Antibody Fv mutants against a gammaproteobacterial N-acetyltransferase

Target, an N-acetyltransferase from Gammaproteobacteria (possibly one domain), whose residues carry no prefix: MTDVQHLPDEHRFVILHEGHEALLTYRLFKNGAQNAIDFNSTFVPPEFRGNGFAEKLVRAGIKWAKEQGYELHASCWYAAKFIR

Starting Fv, with heavy (H:) and light (L:) chains each numbered sequentially: VH: QVQLVQSGAEVKKPGASVKVSCKASGYNIRYNHIHWVRQAPGQGLEWMGEIFPPVGKTNYNEKFNTRVTMTRDTSTSTVYMELSSLRSEDTAVYYCVLQGSYIETDDWYYWGQGTTVTVSS VL: DIQLTQSPSFLSASVGDRVTITCSASTSVNYVEWYQQKPGKAPKLLIYTTSNLQSGVPSRFSGSGSGTEFTLTISSLQPEDFATYYCHQDLNNRWTFGQGTKLEIK

The two are predicted to dock like this:
Amino acid sequence: MTDVQHLPDEHRFVILHEGHEALLTYRLFKNGAQNAIDFNSTFVPPEFRGNGFAEKLVRAGIKWAKEQGYELHASCWYAAKFIR
Amino acid sequence: QVQLVQSGAEVKKPGASVKVSCKASGYNIRYNHIHWVRQAPGQGLEWMGEIFPPVGKTNYNEKFNTRVTMTRDTSTSTVYMELSSLRSEDTAVYYCVLQGSYIETDDWYYWGQGTTVTVSS
Amino acid sequence: DIQLTQSPSFLSASVGDRVTITCSASTSVNYVEWYQQKPGKAPKLLIYTTSNLQSGVPSRFSGSGSGTEFTLTISSLQPEDFATYYCHQDLNNRWTFGQGTKLEIK
Repeated sequence: MTDVQHLPDEHRFVILHEGHEALLTYRLFKNGAQNAIDFNSTFVPPEFRGNGFAEKLVRAGIKWAKEQGYELHASCWYAAKFIR
Repeated sequence: QVQLVQSGAEVKKPGASVKVSCKASGYNIRYNHIHWVRQAPGQGLEWMGEIFPPVGKTNYNEKFNTRVTMTRDTSTSTVYMELSSLRSEDTAVYYCVLQGSYIETDDWYYWGQGTTVTVSS
Repeated sequence: DIQLTQSPSFLSASVGDRVTITCSASTSVNYVEWYQQKPGKAPKLLIYTTSNLQSGVPSRFSGSGSGTEFTLTISSLQPEDFATYYCHQDLNNRWTFGQGTKLEIK
């Protein structure tokens, strides 16, 4: 089954499935003394639509970011829905 | 050290096309978005669109979407912006802009040096 | 599309003055960037994510704000600060820029 992989050197989370890739990208920054993260792009190929991969990616990214103690931000409209 | 180097100045006639290249060094463009911004003489900054090189997805400003094409070649760390059906009002400096990916050693955005495109008869 | 409106569009000031430029967004945005541009040069990033100074930018520059209202402040104007200033937003990877504020020496 398809699992979310975290590629921290590339600042992204990915799902590889049947030769296609879905992804969530992020950027790290400082907000004052606080380390922060901006989830800035979510992409699911048309071939994957309806499988819940965008949600899987965003939830994995948020879980990881919380474990790091990052302040959460999203400039991507989809990811922003999960941060409120 | 990240650098964006753009192709040289172009002089074009109305109705022609121009293709501007933007080569990144010190950074793998597979990681983040590249934007194109232009500035006509004496005018402000105008966003044209962006490409996400990992998958080649583009997002164009509606103003340009029938005339602009953005592509990438990840093997050479190069993106391209092509603007067709040129008009005199397309005379501008064209910039590529890369989103940085790491707080401690990166800038938030990296700007190319600009490419002057002059459209004249 | 999100409009950014800068105020003022033109400002005349003296060396040593405190200068404030505002940027108003037509709808809420997460943060803005501020750029400085001199004639014939590419824009130079000063402030990212509303309040973070870009490397090499003097501490007399500062940014603040949230939601729809943002400011750039120069605490004590220097001769090299006479330029055009732009605010910028990047929500949903669809960029807009303010119309610019030209800052000239009085």

All structures here are predicted, and every verdict on binding is computed from them rather than measured.

The first mutant pairs H:G100→Y in CDR-H3 with L:N30→D in CDR-L1 and is a poorer predicted binder than the start. H:G100 had a backbone hydrogen bond to R27, and L:N30 bonded to the backbone of A74. The mutant cannot be placed reliably on the target, and either the added bulk or the new charge could be responsible.

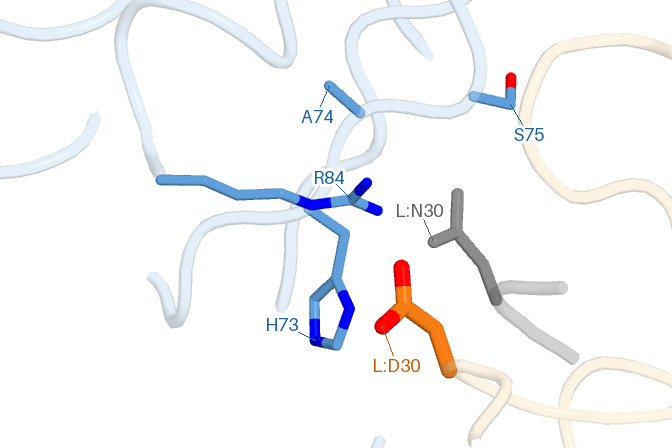
L:N30→D near H73, A74 and S75, with the old side chain gray, the new one orange and target residues blue. Each close-up shows one of several predicted models, with close polar atoms joined by dashes; the text follows the consensus of the predictions, so the two can differ.

With H:Q99→A and H:G100→D, both in CDR-H3, computed binding goes down. H:Q99 lay against R27 and hydrogen-bonded to N40, which alanine's side chain cannot do. Aspartate might seem a natural partner for R27, but the pair yields no trustworthy pose.

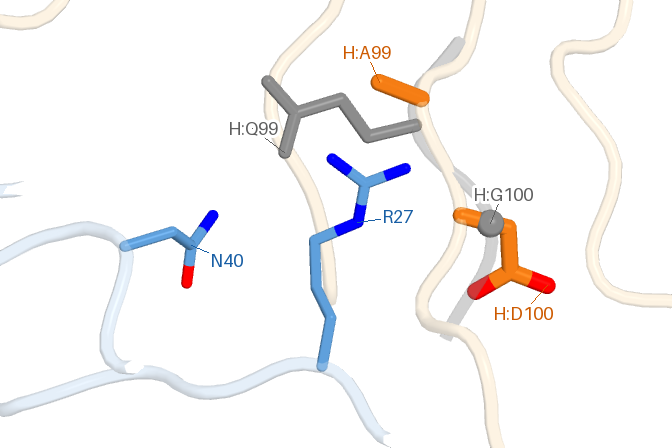
H:Q99→A and H:G100→D laid onto the earlier pose, with R27 and N40.

L:N52→Y in CDR-L2 is expected to make a weaker binder. The asparagine hydrogen-bonded to the backbone of K30, and with tyrosine the binding mode becomes uncertain. A large ring may fit poorly where a short amide reached the main chain.

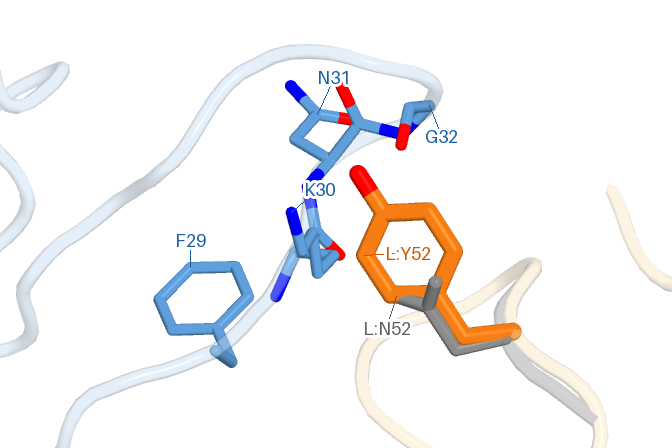
L:N52→Y laid onto the earlier pose, beside F29, K30, N31 and G32.

L:T49→F, also in CDR-L2, makes the modelled interaction much stronger. Threonine touched only F29, whereas phenylalanine spans F29, N31 and H73, probably because its broad ring covers more of these strands. Nearby, L:N52 trades its bond to K30 for bonds to N31 and the G32 backbone. This becomes the best design so far.

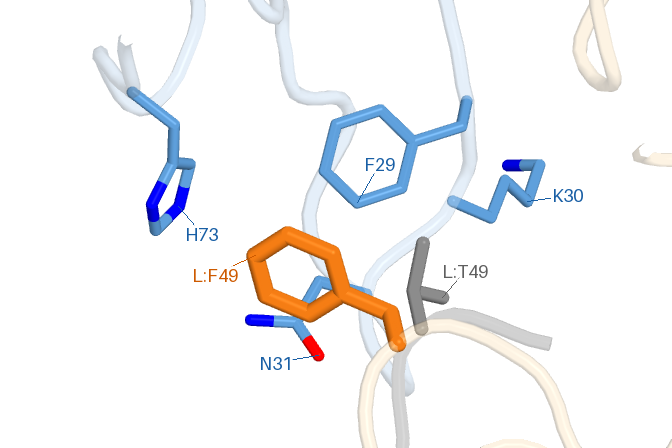
L:T49→F with F29, K30, N31 and H73.

At the same position, L:F49→N is predicted to be very damaging. The ring that covered F29, N31 and H73 is gone, and the model no longer settles on a pose. A small polar amide seems a poor substitute on this partly aromatic patch.

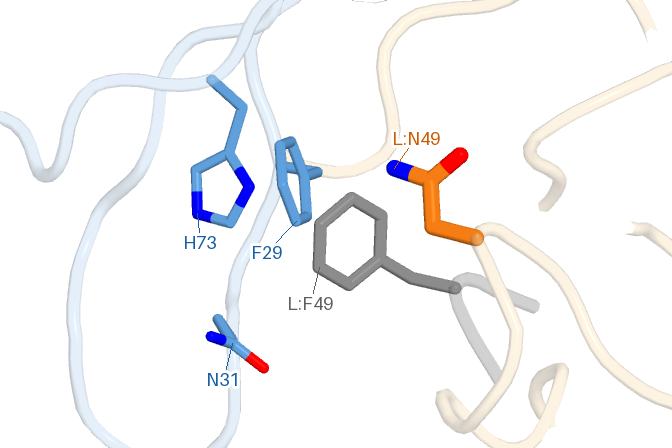
L:F49→N with F29, N31 and H73.

Combining H:Q99→L and H:W108→F in CDR-H3 gives a far poorer predicted binder. Both original residues rested on R27, and the tryptophan also covered F29 and bonded to R27 through its backbone. The smaller ring may support this cluster less well, but there is no dependable pose, and the two effects cannot be separated.

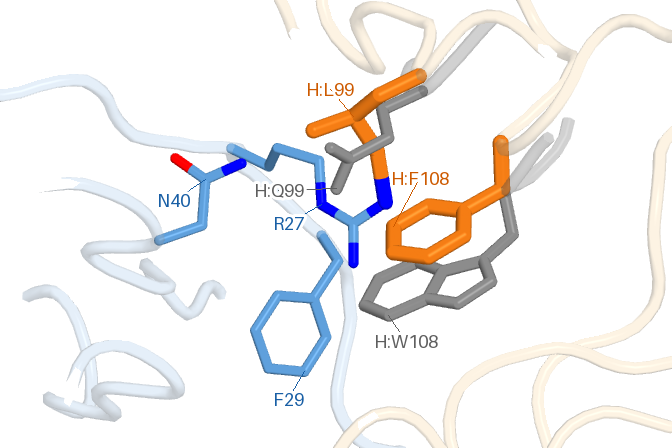
H:Q99→L and H:W108→F around R27, F29 and N40.

For H:F52→I in CDR-H2, computed binding drops. Phenylalanine lay across L23 and T25, while isoleucine keeps no consistent contact, suggesting that hydrophobicity without reach is insufficient. H:Y31 gains contacts with E10 and R12, but the bonds from H:N32 to N40 and H:G100 to R27 disappear.

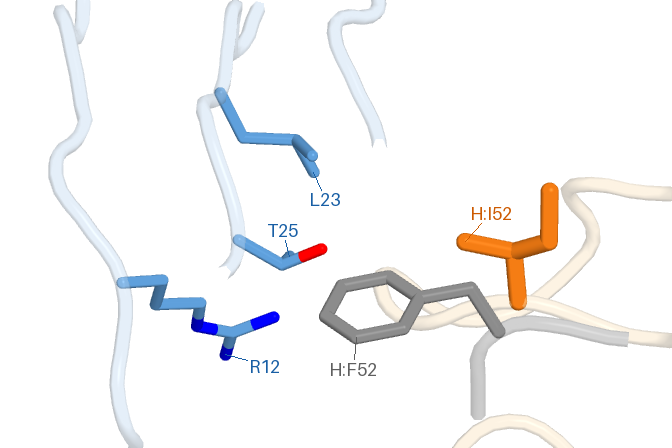
H:F52→I with R12, L23 and T25.

H:F52→Y together with H:S101→R in CDR-H3 weakens the modelled interaction. Tyrosine preserves the packing on L23 and T25. Arginine stays against H11, as serine did, and adds bonds to the D9 and L28 backbones. However, H:N32 loses N40, H:H33 loses its packing on S41, and H:G100 loses R27, so the local gains may come at the expense of the wider fit.

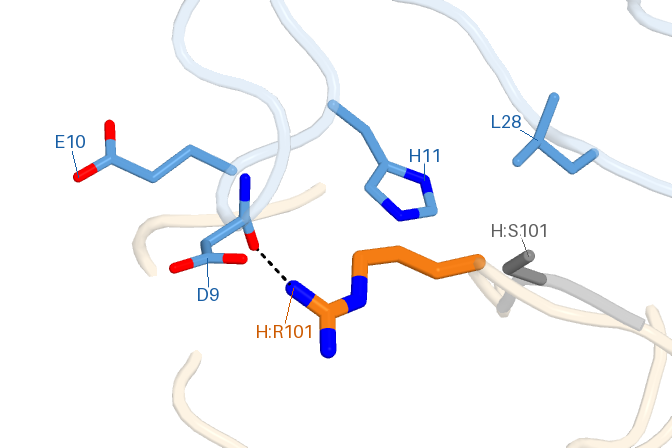
H:S101→R among D9, E10, H11 and L28.

The mutant carrying H:P54→I in CDR-H2 and H:I103→L in CDR-H3 is expected to be a much weaker binder. H:54 only grazes the target with either residue, and H:103 stays on F29. Hydrogen bonds from H:N32 to N40 and H:W108 to R27 are lost, while L:Y31 gains one to R27. Altered loop shape is a possible cause, though the contacts hardly explain so large a fall.

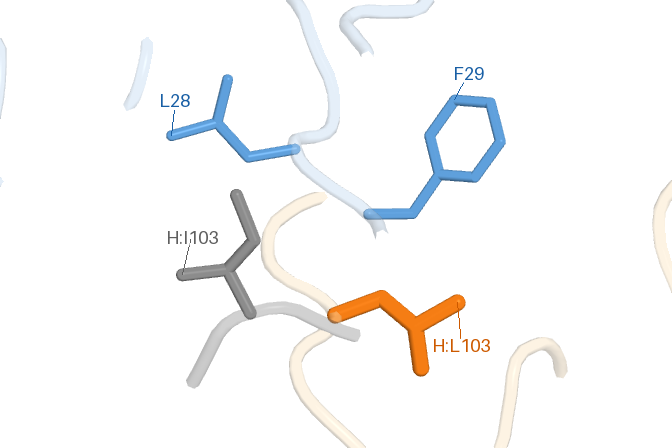
H:I103→L beside L28 and F29, with the old binder laid onto the new pose.

L:N92→L in CDR-L3 sends computed binding sharply down. Leucine keeps the main-chain bond with S75 and the packing on W77, but cannot replace the amide's hydrogen bond to the W77 backbone. That polar link probably helps seat the loop, since L:L91 also comes away from S75.

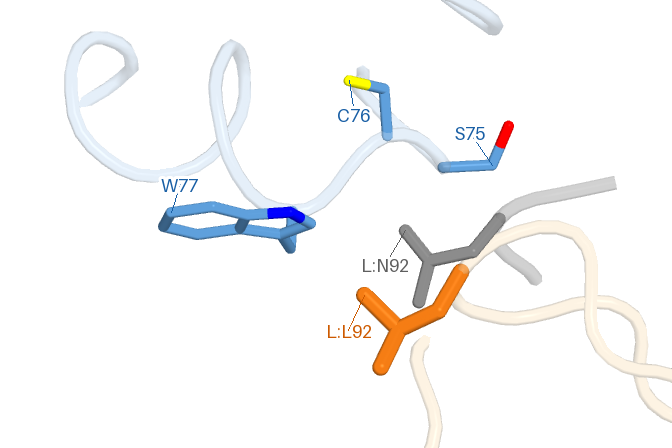
L:N92→L with S75, C76 and W77.

On its own, H:Q99→V is predicted to be advantageous. Both residues pack on R27, so the contacts offer no clear explanation. A compact, branched side chain may steady the base of CDR-H3. The edit joins L:F49 in the best design so far.

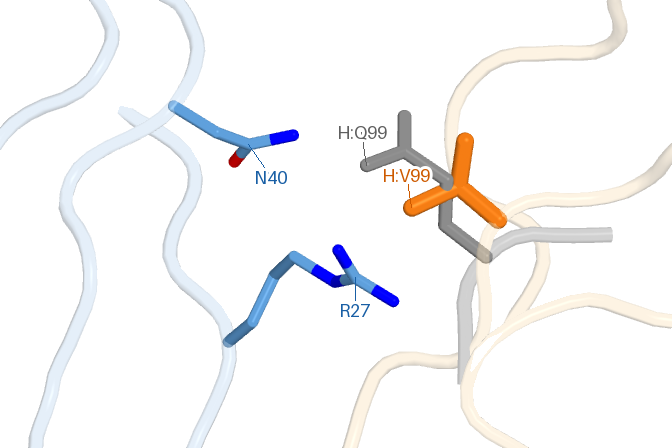
H:Q99→V with R27 and N40.

H:S101→Y makes a far poorer predicted binder. In the current model, serine touches H11 and pairs its backbone with that of L28. Tyrosine retains only the H11 contact, and H:G100 loses its bond to R27, as though the ring pushes the loop off this strand.

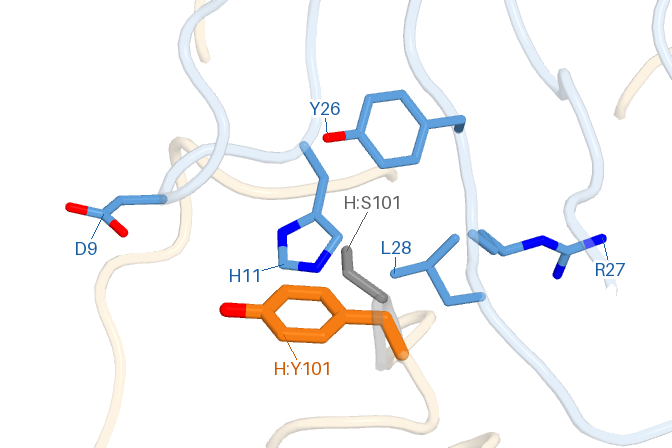
H:S101→Y near H11, R27 and L28.

L:L91→Y in CDR-L3 is predicted to be tolerated, with binding about unchanged. Tyrosine extends the packing from S75 to W77, while in CDR-H3 the backbone bond with L28 passes from H:S101 to H:Y102. The rearranged contacts appear to balance out, and leucine is retained.

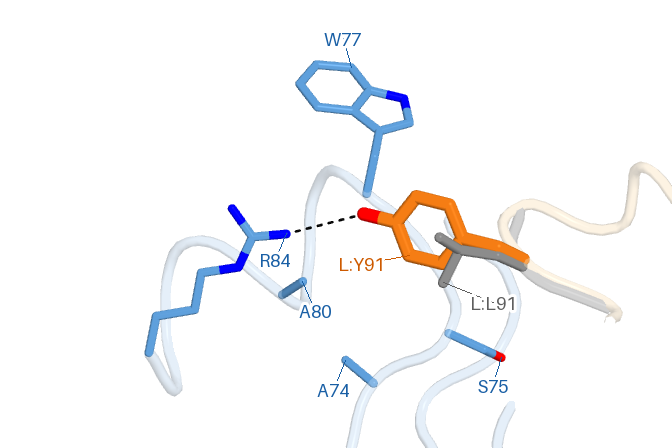
L:L91→Y near A74, S75 and W77.

With L:F49→V, the modelled interaction gets much weaker. Valine is hydrophobic but, like the original threonine, reaches only F29 and misses N31 and H73. Taken with the asparagine mutant, this suggests that the ring's breadth is what counts.

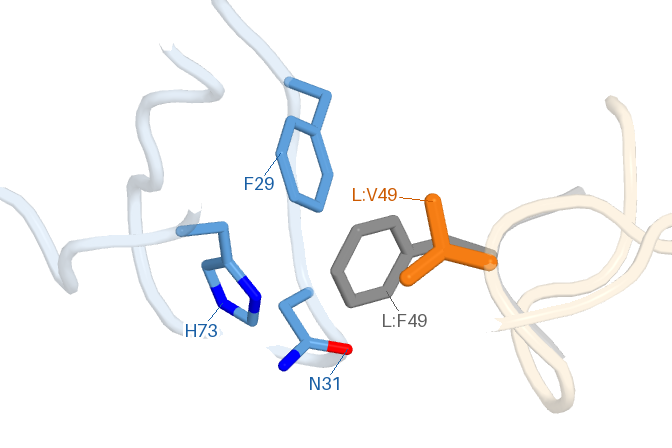
L:F49→V with F29, N31 and H73.

H:Y31→H in CDR-H1 plus H:Y102→T in CDR-H3 is expected to give a stronger binder. Histidine rests on E10, where tyrosine had only brushed R12. Threonine gives up the ring's packing on H11 and L28, but touches F29 and bonds to the L28 and K30 backbones, perhaps letting the loop lie closer to the strand. H:H33 also shifts from S41 to T25, and H:V55 from F43 to L23. Neither edit can be credited alone, and both enter the best design so far.

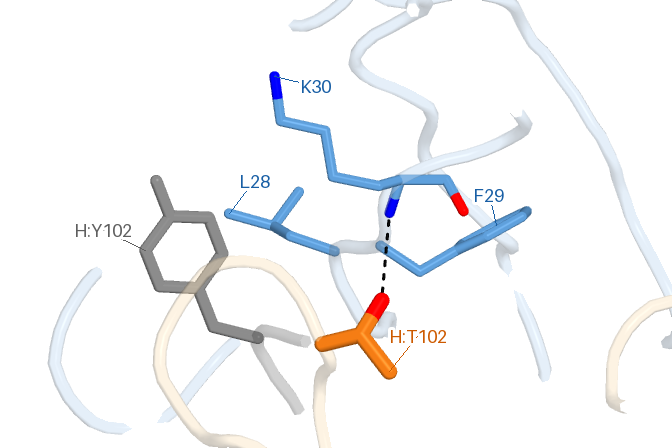
H:Y102→T along L28, F29 and K30, with the old binder laid onto the new pose.

L:N92→Y lowers computed binding. The ring packs on C76 as well as W77, and the main-chain bond with S75 survives. As with leucine, though, the bond to the W77 backbone and the L:L91 contact with S75 are lost. Extra packing apparently does not make up for the amide.

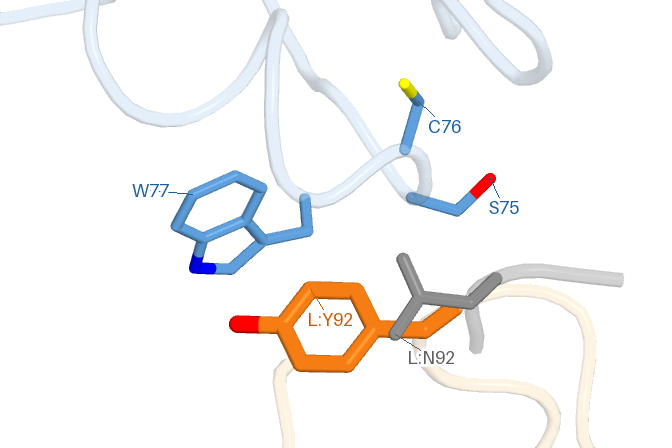
L:N92→Y with S75, C76 and W77.

The H:S101→V mutant is a poorer predicted binder. Serine's hydroxyl now bonds to the L28 backbone, whereas valine links to it through its main chain and leans on H11. H:H33 returns from T25 to S41, and H:F52 and H:V55 lose R12 and L23, respectively. Along with the arginine and tyrosine mutants, this hints that larger residues here disturb the heavy chain's seating.

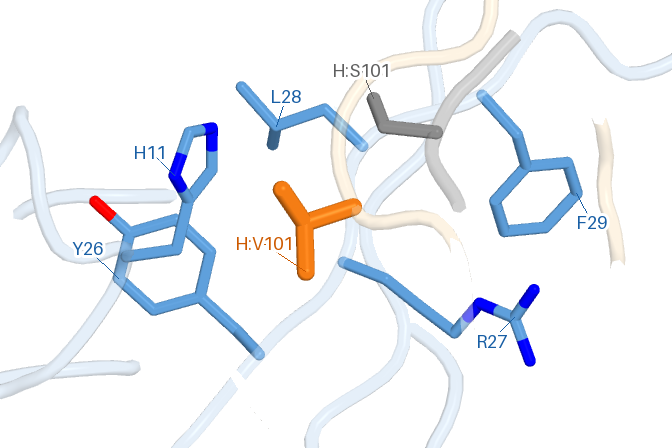
H:S101→V near H11, R27, L28 and F29.

H:G100→E is predicted to be severely damaging. Glycine makes only slight contact with R27 at this stage, yet the mutant has no reliable pose. This single edit agrees with the earlier paired tyrosine and aspartate edits, suggesting that the loop needs glycine's flexibility or small size.

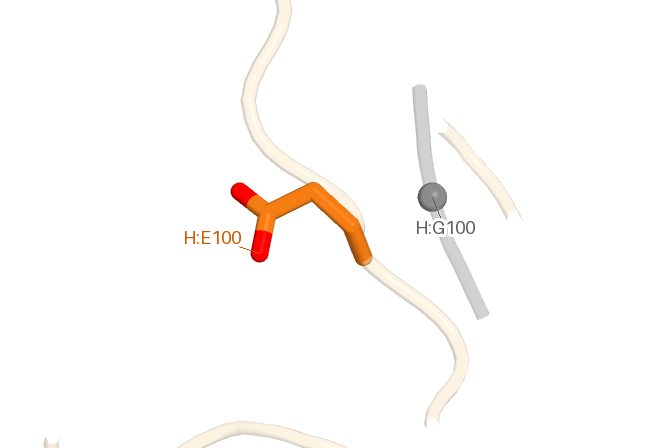
H:G100→E, with no target residue close enough to be drawn.

The best design overall carries L:T49→F, H:Q99→V, H:Y31→H and H:Y102→T. It has a confidently modelled interface and is expected to be a much stronger binder than the start.

Final sequence: VH: QVQLVQSGAEVKKPGASVKVSCKASGYNIRHNHIHWVRQAPGQGLEWMGEIFPPVGKTNYNEKFNTRVTMTRDTSTSTVYMELSSLRSEDTAVYYCVLVGSTIETDDWYYWGQGTTVTVSS VL: DIQLTQSPSFLSASVGDRVTITCSASTSVNYVEWYQQKPGKAPKLLIYFTSNLQSGVPSRFSGSGSGTEFTLTISSLQPEDFATYYCHQDLNNRWTFGQGTKLEIK

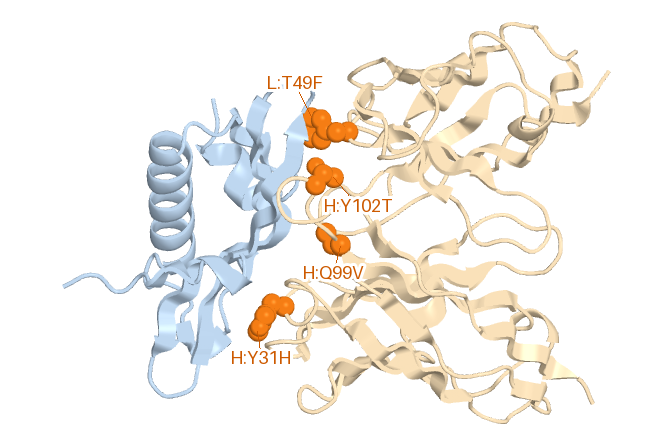
The final complex, with the target pale blue, the binder pale orange and side chains that differ from the start as orange spheres.

The predictions favor a binder centered on the target strand from R27 to N31. Around R27 they favor compact valine at H:99 and retain H:W108 and the salt bridge from L:D90, although neither of the latter was edited alone. Along L28 to K30 they favor small residues that can bond to the backbone: serine at H:101, and threonine at H:102, which was tested only alongside histidine at H:31. Aromatic rings suit L:49, over F29, N31 and H73, and H:52, over L23 and T25. Asparagine is preferred at L:52 and L:92, where it reaches the G32 and W77 backbones, while L:91 accepts leucine or tyrosine.

The predictions argue against replacing H:G100, enlarging H:101, shrinking the rings at L:49 or H:52, or trading the L:52 and L:92 amides for bulkier side chains, even when the replacement adds packing.